# Designing a minibinder against a HicA family toxin

How does a small protein grip a surface where greasy side chains sit among charged ones? This largely helical site mixes leucines and tryptophans with lysines, arginines and a glutamate. Covering the nonpolar groups can be rewarding, but a charge that loses its water needs something in return.

Our target is a type II toxin-antitoxin system HicA family toxin from Oxalobacteraceae, possibly one domain of it: MSLTRPIESHTMNKAAEKLYAAMSANPTNWRLLELKTIAKRHRLEWHMDGSHCVFKQDDGQLLSVPSHGVIKVHYVKEFVLFVKGV

We start from this 92-residue minibinder: EPVRIALRVVLDDDHPWYDHEVPDNLLGIELDRKTKRAVVQLAGQPRIENVPLVPGVPVDFDLVYRDRRLRGTITQVVDGKPVSYDVDLREN

Modelled complex:
């Protein structure tokens, strides 16, 4: 970890906010890159664990999402709620 | 102002993803396990598919992000010979 960005740079990520709104309204046809973009905007960390990406909240709660292809709707819905709980 | 992305990464079964911040978006490259090809994408935008990267061989990115457009090349040295692919991605 070298230089930390201030909270303002995190809130300036308009693409992530547009993605989150669209994903919340329609959870079909999303890929991991969009989930990562939303996660980065909301300061969620992640790491890869085999074929899954594991997102982590500050309180230690985890959400594991498949990393390949189009993500099944139920995972996307869980992710939307996971981000909202932050 | 243009942002230059000049990086060297290795993609394989153990580390099949790479992502990098650009202004207000995220650049991603993913090694597709089924096809053994890479997908290059800006989040939420159309993607470049069928980039035939050799897994486990260093990949050199030389890209410029400007005016919501990412352009440049992806290169590997395979058997001592450089192999390059053009990248041209736009945000909508």
């Amino acid at each position: 970890m070298s230089l930390t960005r201030p909270i303002e740079s995190h809130t300036m990520n308009k693409a992530a906010e547009k993605l989150y709104a669209a994903m919340s309204a329609n959870p079909t046809n999303w890929r991991l890159l969009e989930l990562k973009t939303i996660a980065k905007r909301h300061r969620l960390e992640w790491h890869m664990d085999g074929s899954h990406c594991v997102f982590k909240q500050d309180d230690g709660q985890l959400l594991s999402v498949p990393s390949h292809g189009v993500i099944k709707v139920h995972y996307v819905k869980e992710f939307v709620l996971f981000v909202k709980g932050v | 102002e243009p942002v230059r992305i000049a990086l060297r990464v290795v993609l394989d079964d153990d580390h099949p993803w790479y992502d990098h911040e650009v202004p207000d978006n995220l650049l991603g490259i993913e090694l597709d396990r089924k096809t053994k090809r890479a997908v290059v994408q800006l989040a939420g935008q159309p993607r470049i598919e069928n980039v035939p990267l050799v897994p486990g061989v260093p990949v050199d990115f030389d890209l410029v992000y400007r005016d919501r457009r990412l352009r440049g090349t992806i290169t590997q040295v395979v058997d001592g010979k450089p192999v390059s692919y053009d990248v041209d991605l736009r945000e909508n």

All the structures and binding effects here are inferred by computation rather than measured. Each design is compared with the best so far, which we call the template, and mutations are always in the binder.

## D19E, P23G and E30D

With D19E, P23G and E30D, predicted binding is greatly improved. On strand 2, the longer E19 keeps the salt bridge to target K36 and now also rests against that lysine and target L33. In a loop, G23 makes a backbone hydrogen bond to target K40, where proline had no stable contact. On strand 3, E30 only grazed target S67, H68 and G69, whereas D30 pairs with target R31.

The binder also shifts, and its D24 engages target R41. Better matching of acids to basic residues is a plausible explanation, though we cannot credit any single mutation. All three go forward as the new template.

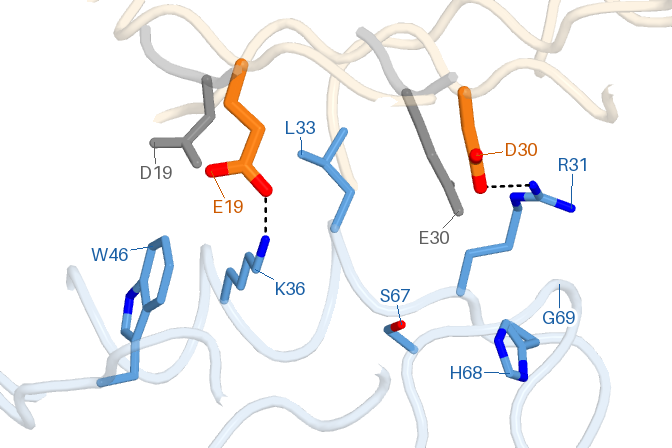
D19E and E30D near target R31, L33, K36 and H68, with old side chains gray, new ones orange and target residues blue. Here and below, any dashes link polar atoms that lie close in one sampled model; some don't hold up in repeat predictions, and the text doesn't count them.

## G44Y

G44Y is predicted to impair binding severely. The loop glycine made a backbone hydrogen bond to target E34. Tyrosine lies against target A15 and L19 instead, and binder A43 loses touch with target E34. The new nonpolar contact apparently cannot repay the disruption of this loop.

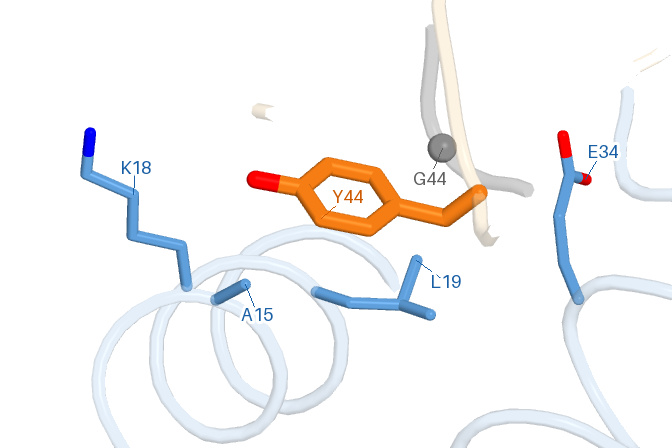
G44Y beside target A15, K18, L19 and E34.

## V3M, A43R and R47W

Combine V3M, A43R and R47W, and predicted binding is sharply reduced, with no reliable placement of the binder. In the template, V3 has no stable contact, while A43 nestles against target L33, E34 and T37. Binder R47 hydrogen-bonds to target N29 and pairs with target E34. Arginine may crowd the alanine's space, and tryptophan cannot supply the salt bridge, but their effects are not separated here.

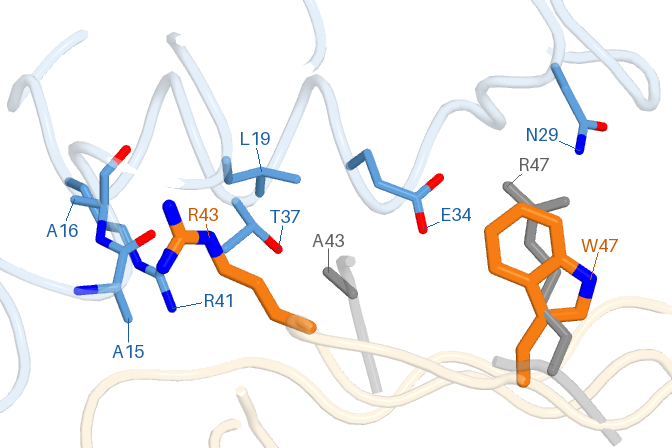
R47W and A43R laid onto the template's pose, near target L19, N29, E34 and T37.

## E19G, L27M and A43E

For E19G, L27M and A43E, predicted binding is much reduced. No trustworthy complex emerges, so we reason from the template. Glycine removes the acid paired with target K36, and E43 would bring negative charge close to target E34. Binder L27 only brushes target L33, leaving methionine's part unclear.

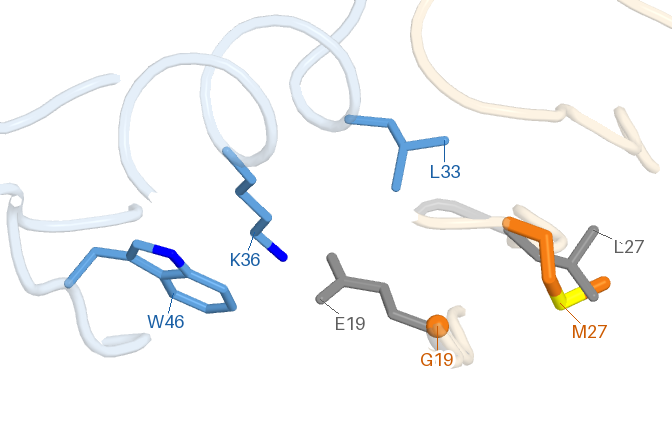
E19G and L27M overlaid on the template's pose, with target L33, K36 and W46.

## L27D

L27D alone is predicted to impair binding greatly, and the binder's position becomes uncertain. Leucine's faint contact with target L33 does not explain so large an effect. Perhaps aspartate, charged and poorly suited to strands, unsettles strand 3.

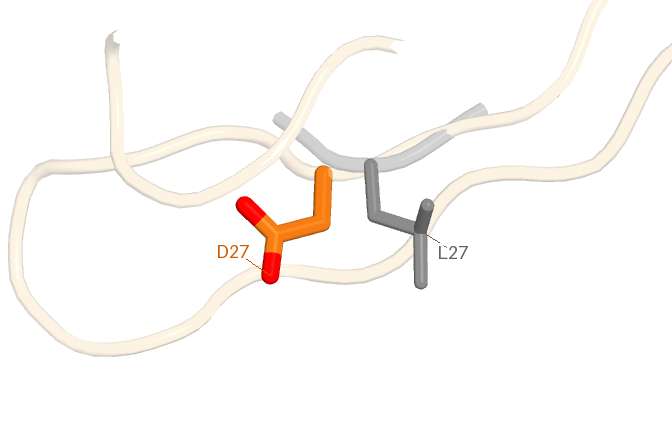
L27D, with no target residue near enough to draw.

## L26Q, L27F and A43L

Predicted binding is strongly reduced by L26Q, L27F and A43L. On strand 3, L26 lay against target L33, K36 and K40. Glutamine keeps the leucine contact and hydrogen-bonds to target T37, but leaves the lysines. Binder L43 additionally reaches target L19, while F27 remains marginal to the interface.

The binder shifts, and although its E21 gains a salt bridge to target K40, its G23 loses the hydrogen bond there. Poorer packing along the lysines may be the cost, but no mutation is isolated.

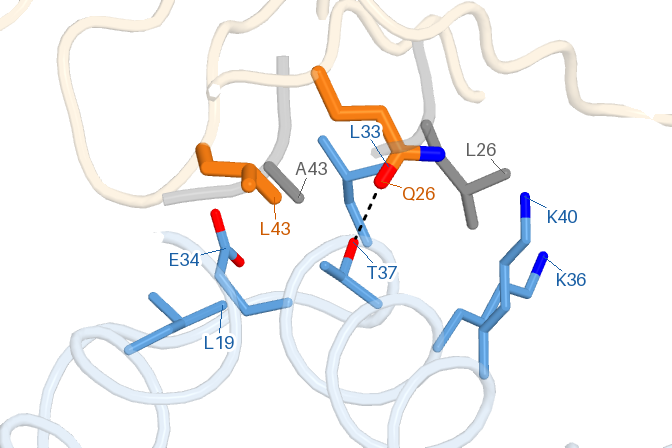
A43L and L26Q among target L19, L33, E34, K36, T37 and K40.

## E21R

When E21R reverses a charge on strand 2, predicted binding is greatly reduced. Both side chains lean on target K40, but arginine puts positive charge beside positive charge, and binder G23 loses its hydrogen bond to that lysine. Repulsion is the likely reason.

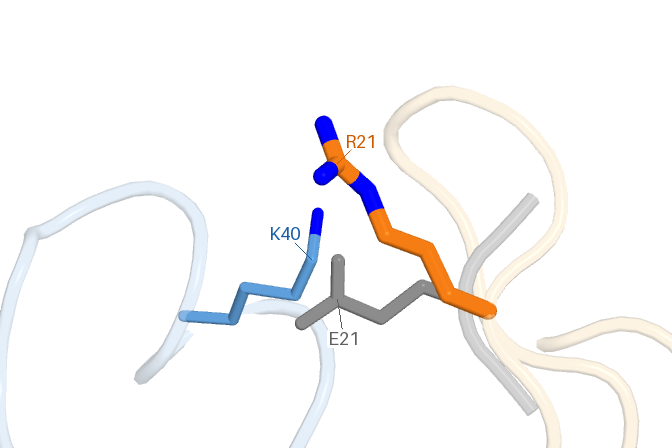
E21R next to target K40.

## E19Y, D24Y and N25R

Together, E19Y, D24Y and N25R are predicted to impair binding heavily, leaving no dependable pose. The tyrosines remove the acids that paired with target K36 and R41. Binder N25 skimmed target T37, K40 and R41, so arginine there would face a basic patch. Each change could erode the match of charges.

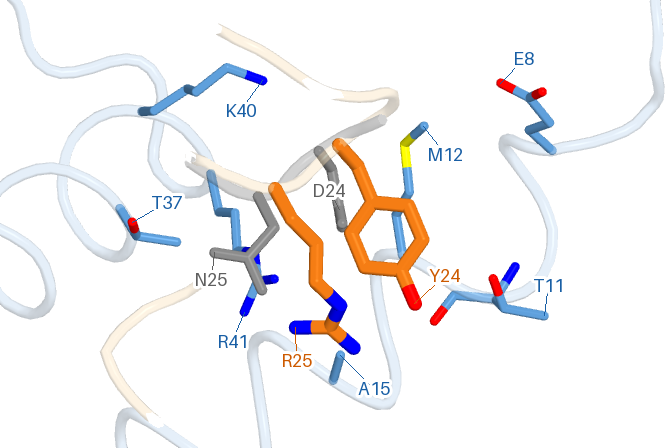
D24Y and N25R placed on the template's pose, near target T11, T37, K40 and R41.

## G23F, A43L and R47N

With G23F, A43L and R47N, predicted binding is reduced by a wide margin, and the complex cannot be modelled with confidence. Phenylalanine may disfavor the loop shape that lets binder G23 bond to target K40. Leucine adds bulk where alanine met target L33, E34 and T37. Asparagine lacks the reach and charge that binder R47 offered target N29 and E34. Any of these could contribute.

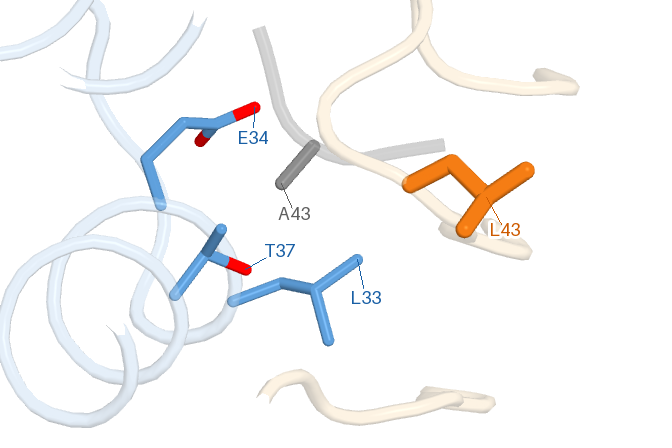
A43L superposed on the template's pose, with target L33, E34 and T37.

## E19F

E19F leaves predicted binding greatly reduced, with no credible pose. Glutamate both touched target L33 and formed a salt bridge with target K36. A ring could in principle provide packing, so the result suggests that charge or shape matters here.

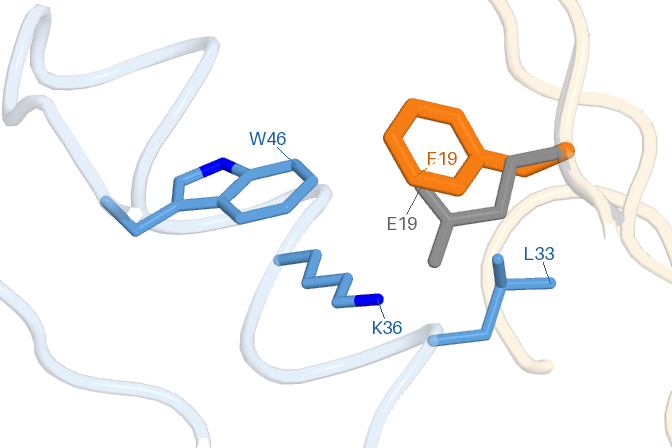
E19F laid onto the template's pose beside target L33, K36 and W46.

## E19Q

E19Q is also predicted to impair binding severely, and again the binder cannot be placed reliably. This comparison is cleaner, because glutamine keeps nearly the same shape without the charge. We infer that the salt bridge to target K36 is important.

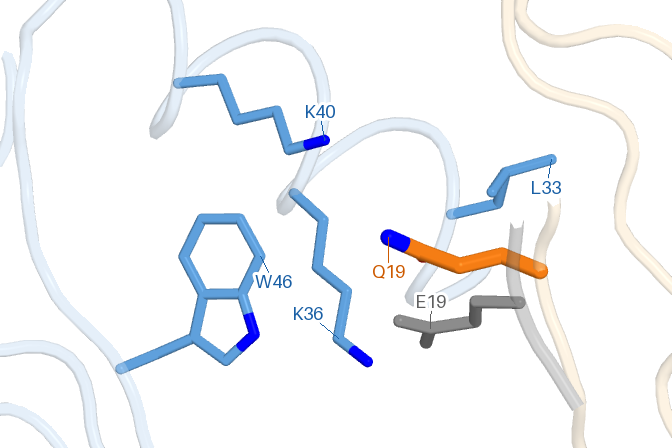
E19Q with target L33, K36, K40 and W46.

## E1Q

After E1Q, predicted binding is essentially unchanged. Neither residue at this end of the binder makes lasting contact with the target, so the cost of neutralizing an acid seems to depend on its having a partner. The template keeps E1.

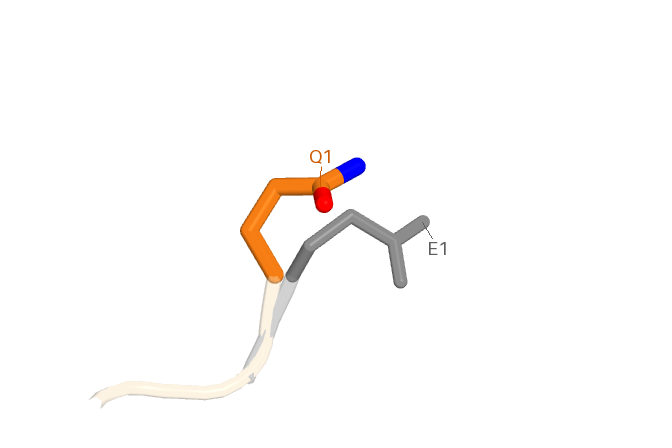
E1Q, with no target residue within drawing distance.

## E1K, V3E and D24N

The combination of E1K, V3E and D24N greatly reduces predicted binding. Binder positions 1 and 3 stay out of regular contact. N24 keeps the backbone hydrogen bond to target R41 but loses the salt bridge and packing. At target K40, binder E21 gains a salt bridge while binder G23 loses its hydrogen bond. The missing charge at position 24 is the leading suspect, though it is not tested alone.

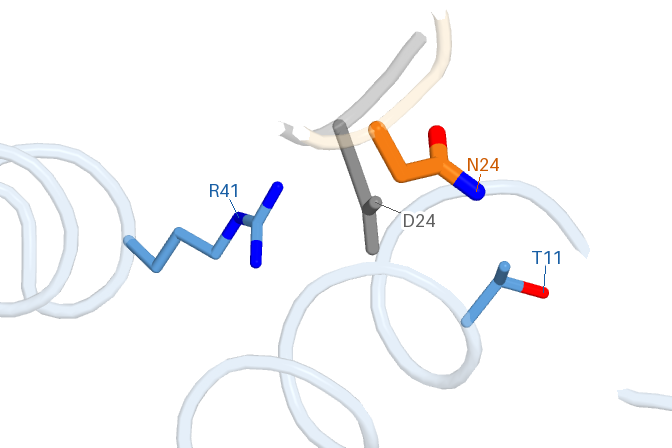
D24N near target T11 and R41, with the old binder laid onto the new pose.

## L26I, Q41G and R68E

L26I, Q41G and R68E are predicted to impair binding, though less drastically. The binder docks differently, with position 26 leaving target L33, K36 and K40 for target N13, A16 and R41. On strand 4, glycine gives up glutamine's hydrogen bond to target E34 and most of its contact with target L33. Binder position 68 has no stable contact before or after. With the whole pose changed, we cannot apportion the loss.

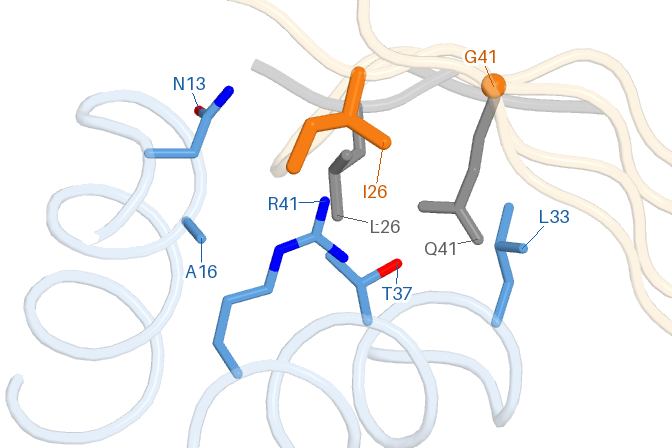
L26I and Q41G near target N13, A16, L33, T37 and R41, with the old binder overlaid on the new pose.

## L26I, R47Q and R68L

Predicted binding is much reduced with L26I, R47Q and R68L. Binder I26 stays on target L33 and K36 but trades target K40 for W46, and binder L68 reaches target A15. Binder Q47 merely grazes target R31, abandoning arginine's bonds to target N29 and E34.

Elsewhere, binder E21 and N25 gain contacts, but binder W17 and V39 lose packing and binder Q41 loses its hydrogen bond. Damage to the polar network around target E34 may outweigh the gains.

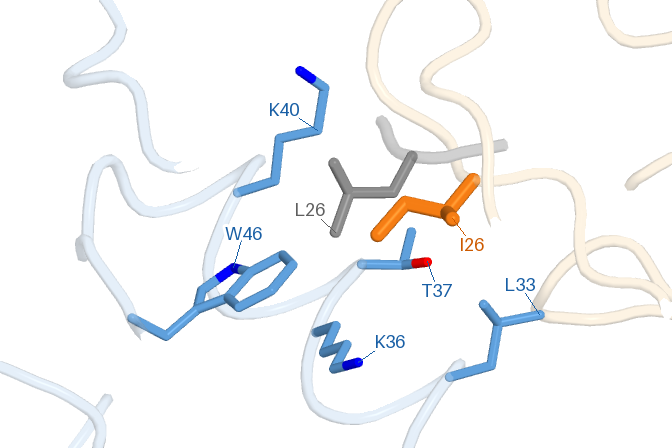
L26I among target L33, K36, T37, K40 and W46.

## L27F

On its own, L27F is predicted to improve binding, and it joins the template. Phenylalanine, like leucine, hardly reaches target L33. Binder E21 gains a salt bridge to target K40, while binder E19 comes away from target L33. Direct contact does not explain the gain. A larger hydrophobic residue may support strand 3, which would fit the loss with aspartate. Notice that its earlier companions, L26Q and A43L, masked this benefit.

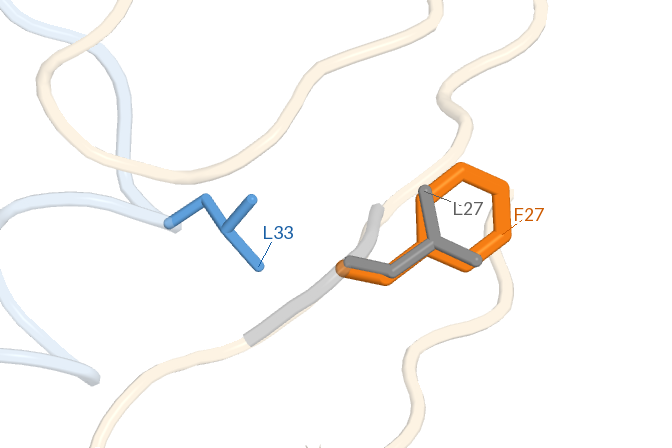
L27F with target L33.

## What this target wants from a binder

The best design carries D19E, P23G, L27F and E30D, and its predicted binding is greatly improved over the start, with a confidently modelled interface: EPVRIALRVVLDDDHPWYEHEVGDNLFGIDLDRKTKRAVVQLAGQPRIENVPLVPGVPVDFDLVYRDRRLRGTITQVVDGKPVSYDVDLREN

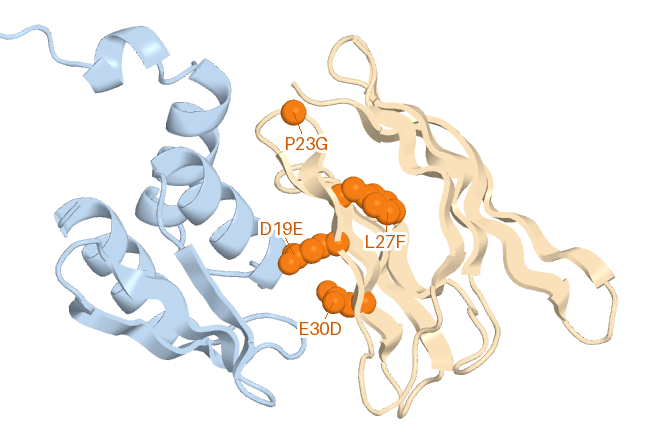
The whole final complex, with the target pale blue, the binder pale orange and side chains that differ from the start as orange spheres.

The predictions favor acids facing the target's basic residues: binder E19 with target K36, binder E21 with target K40, binder D24 and E91 with target R41, and binder D30 with target R31. The evidence is cleanest at positions 19 and 21.

Among these charges, they favor close nonpolar packing. Binder L26 and the small A43 cover target L33, binder W17 meets target M48, and binder V39 lies along target R31. Phenylalanine suits position 27, probably indirectly. Around the acidic target E34, the favored binder residues are Q41 for a hydrogen bond and R47 for a salt bridge. Loop glycines at 23 and 44 supply backbone hydrogen bonds.

The predictions argue against neutralizing E19, making position 21 positive, putting aspartate at 27 or adding a bulky ring at 44. Less directly, the combined mutations caution against replacing binder D24, L26 or R47, or enlarging A43.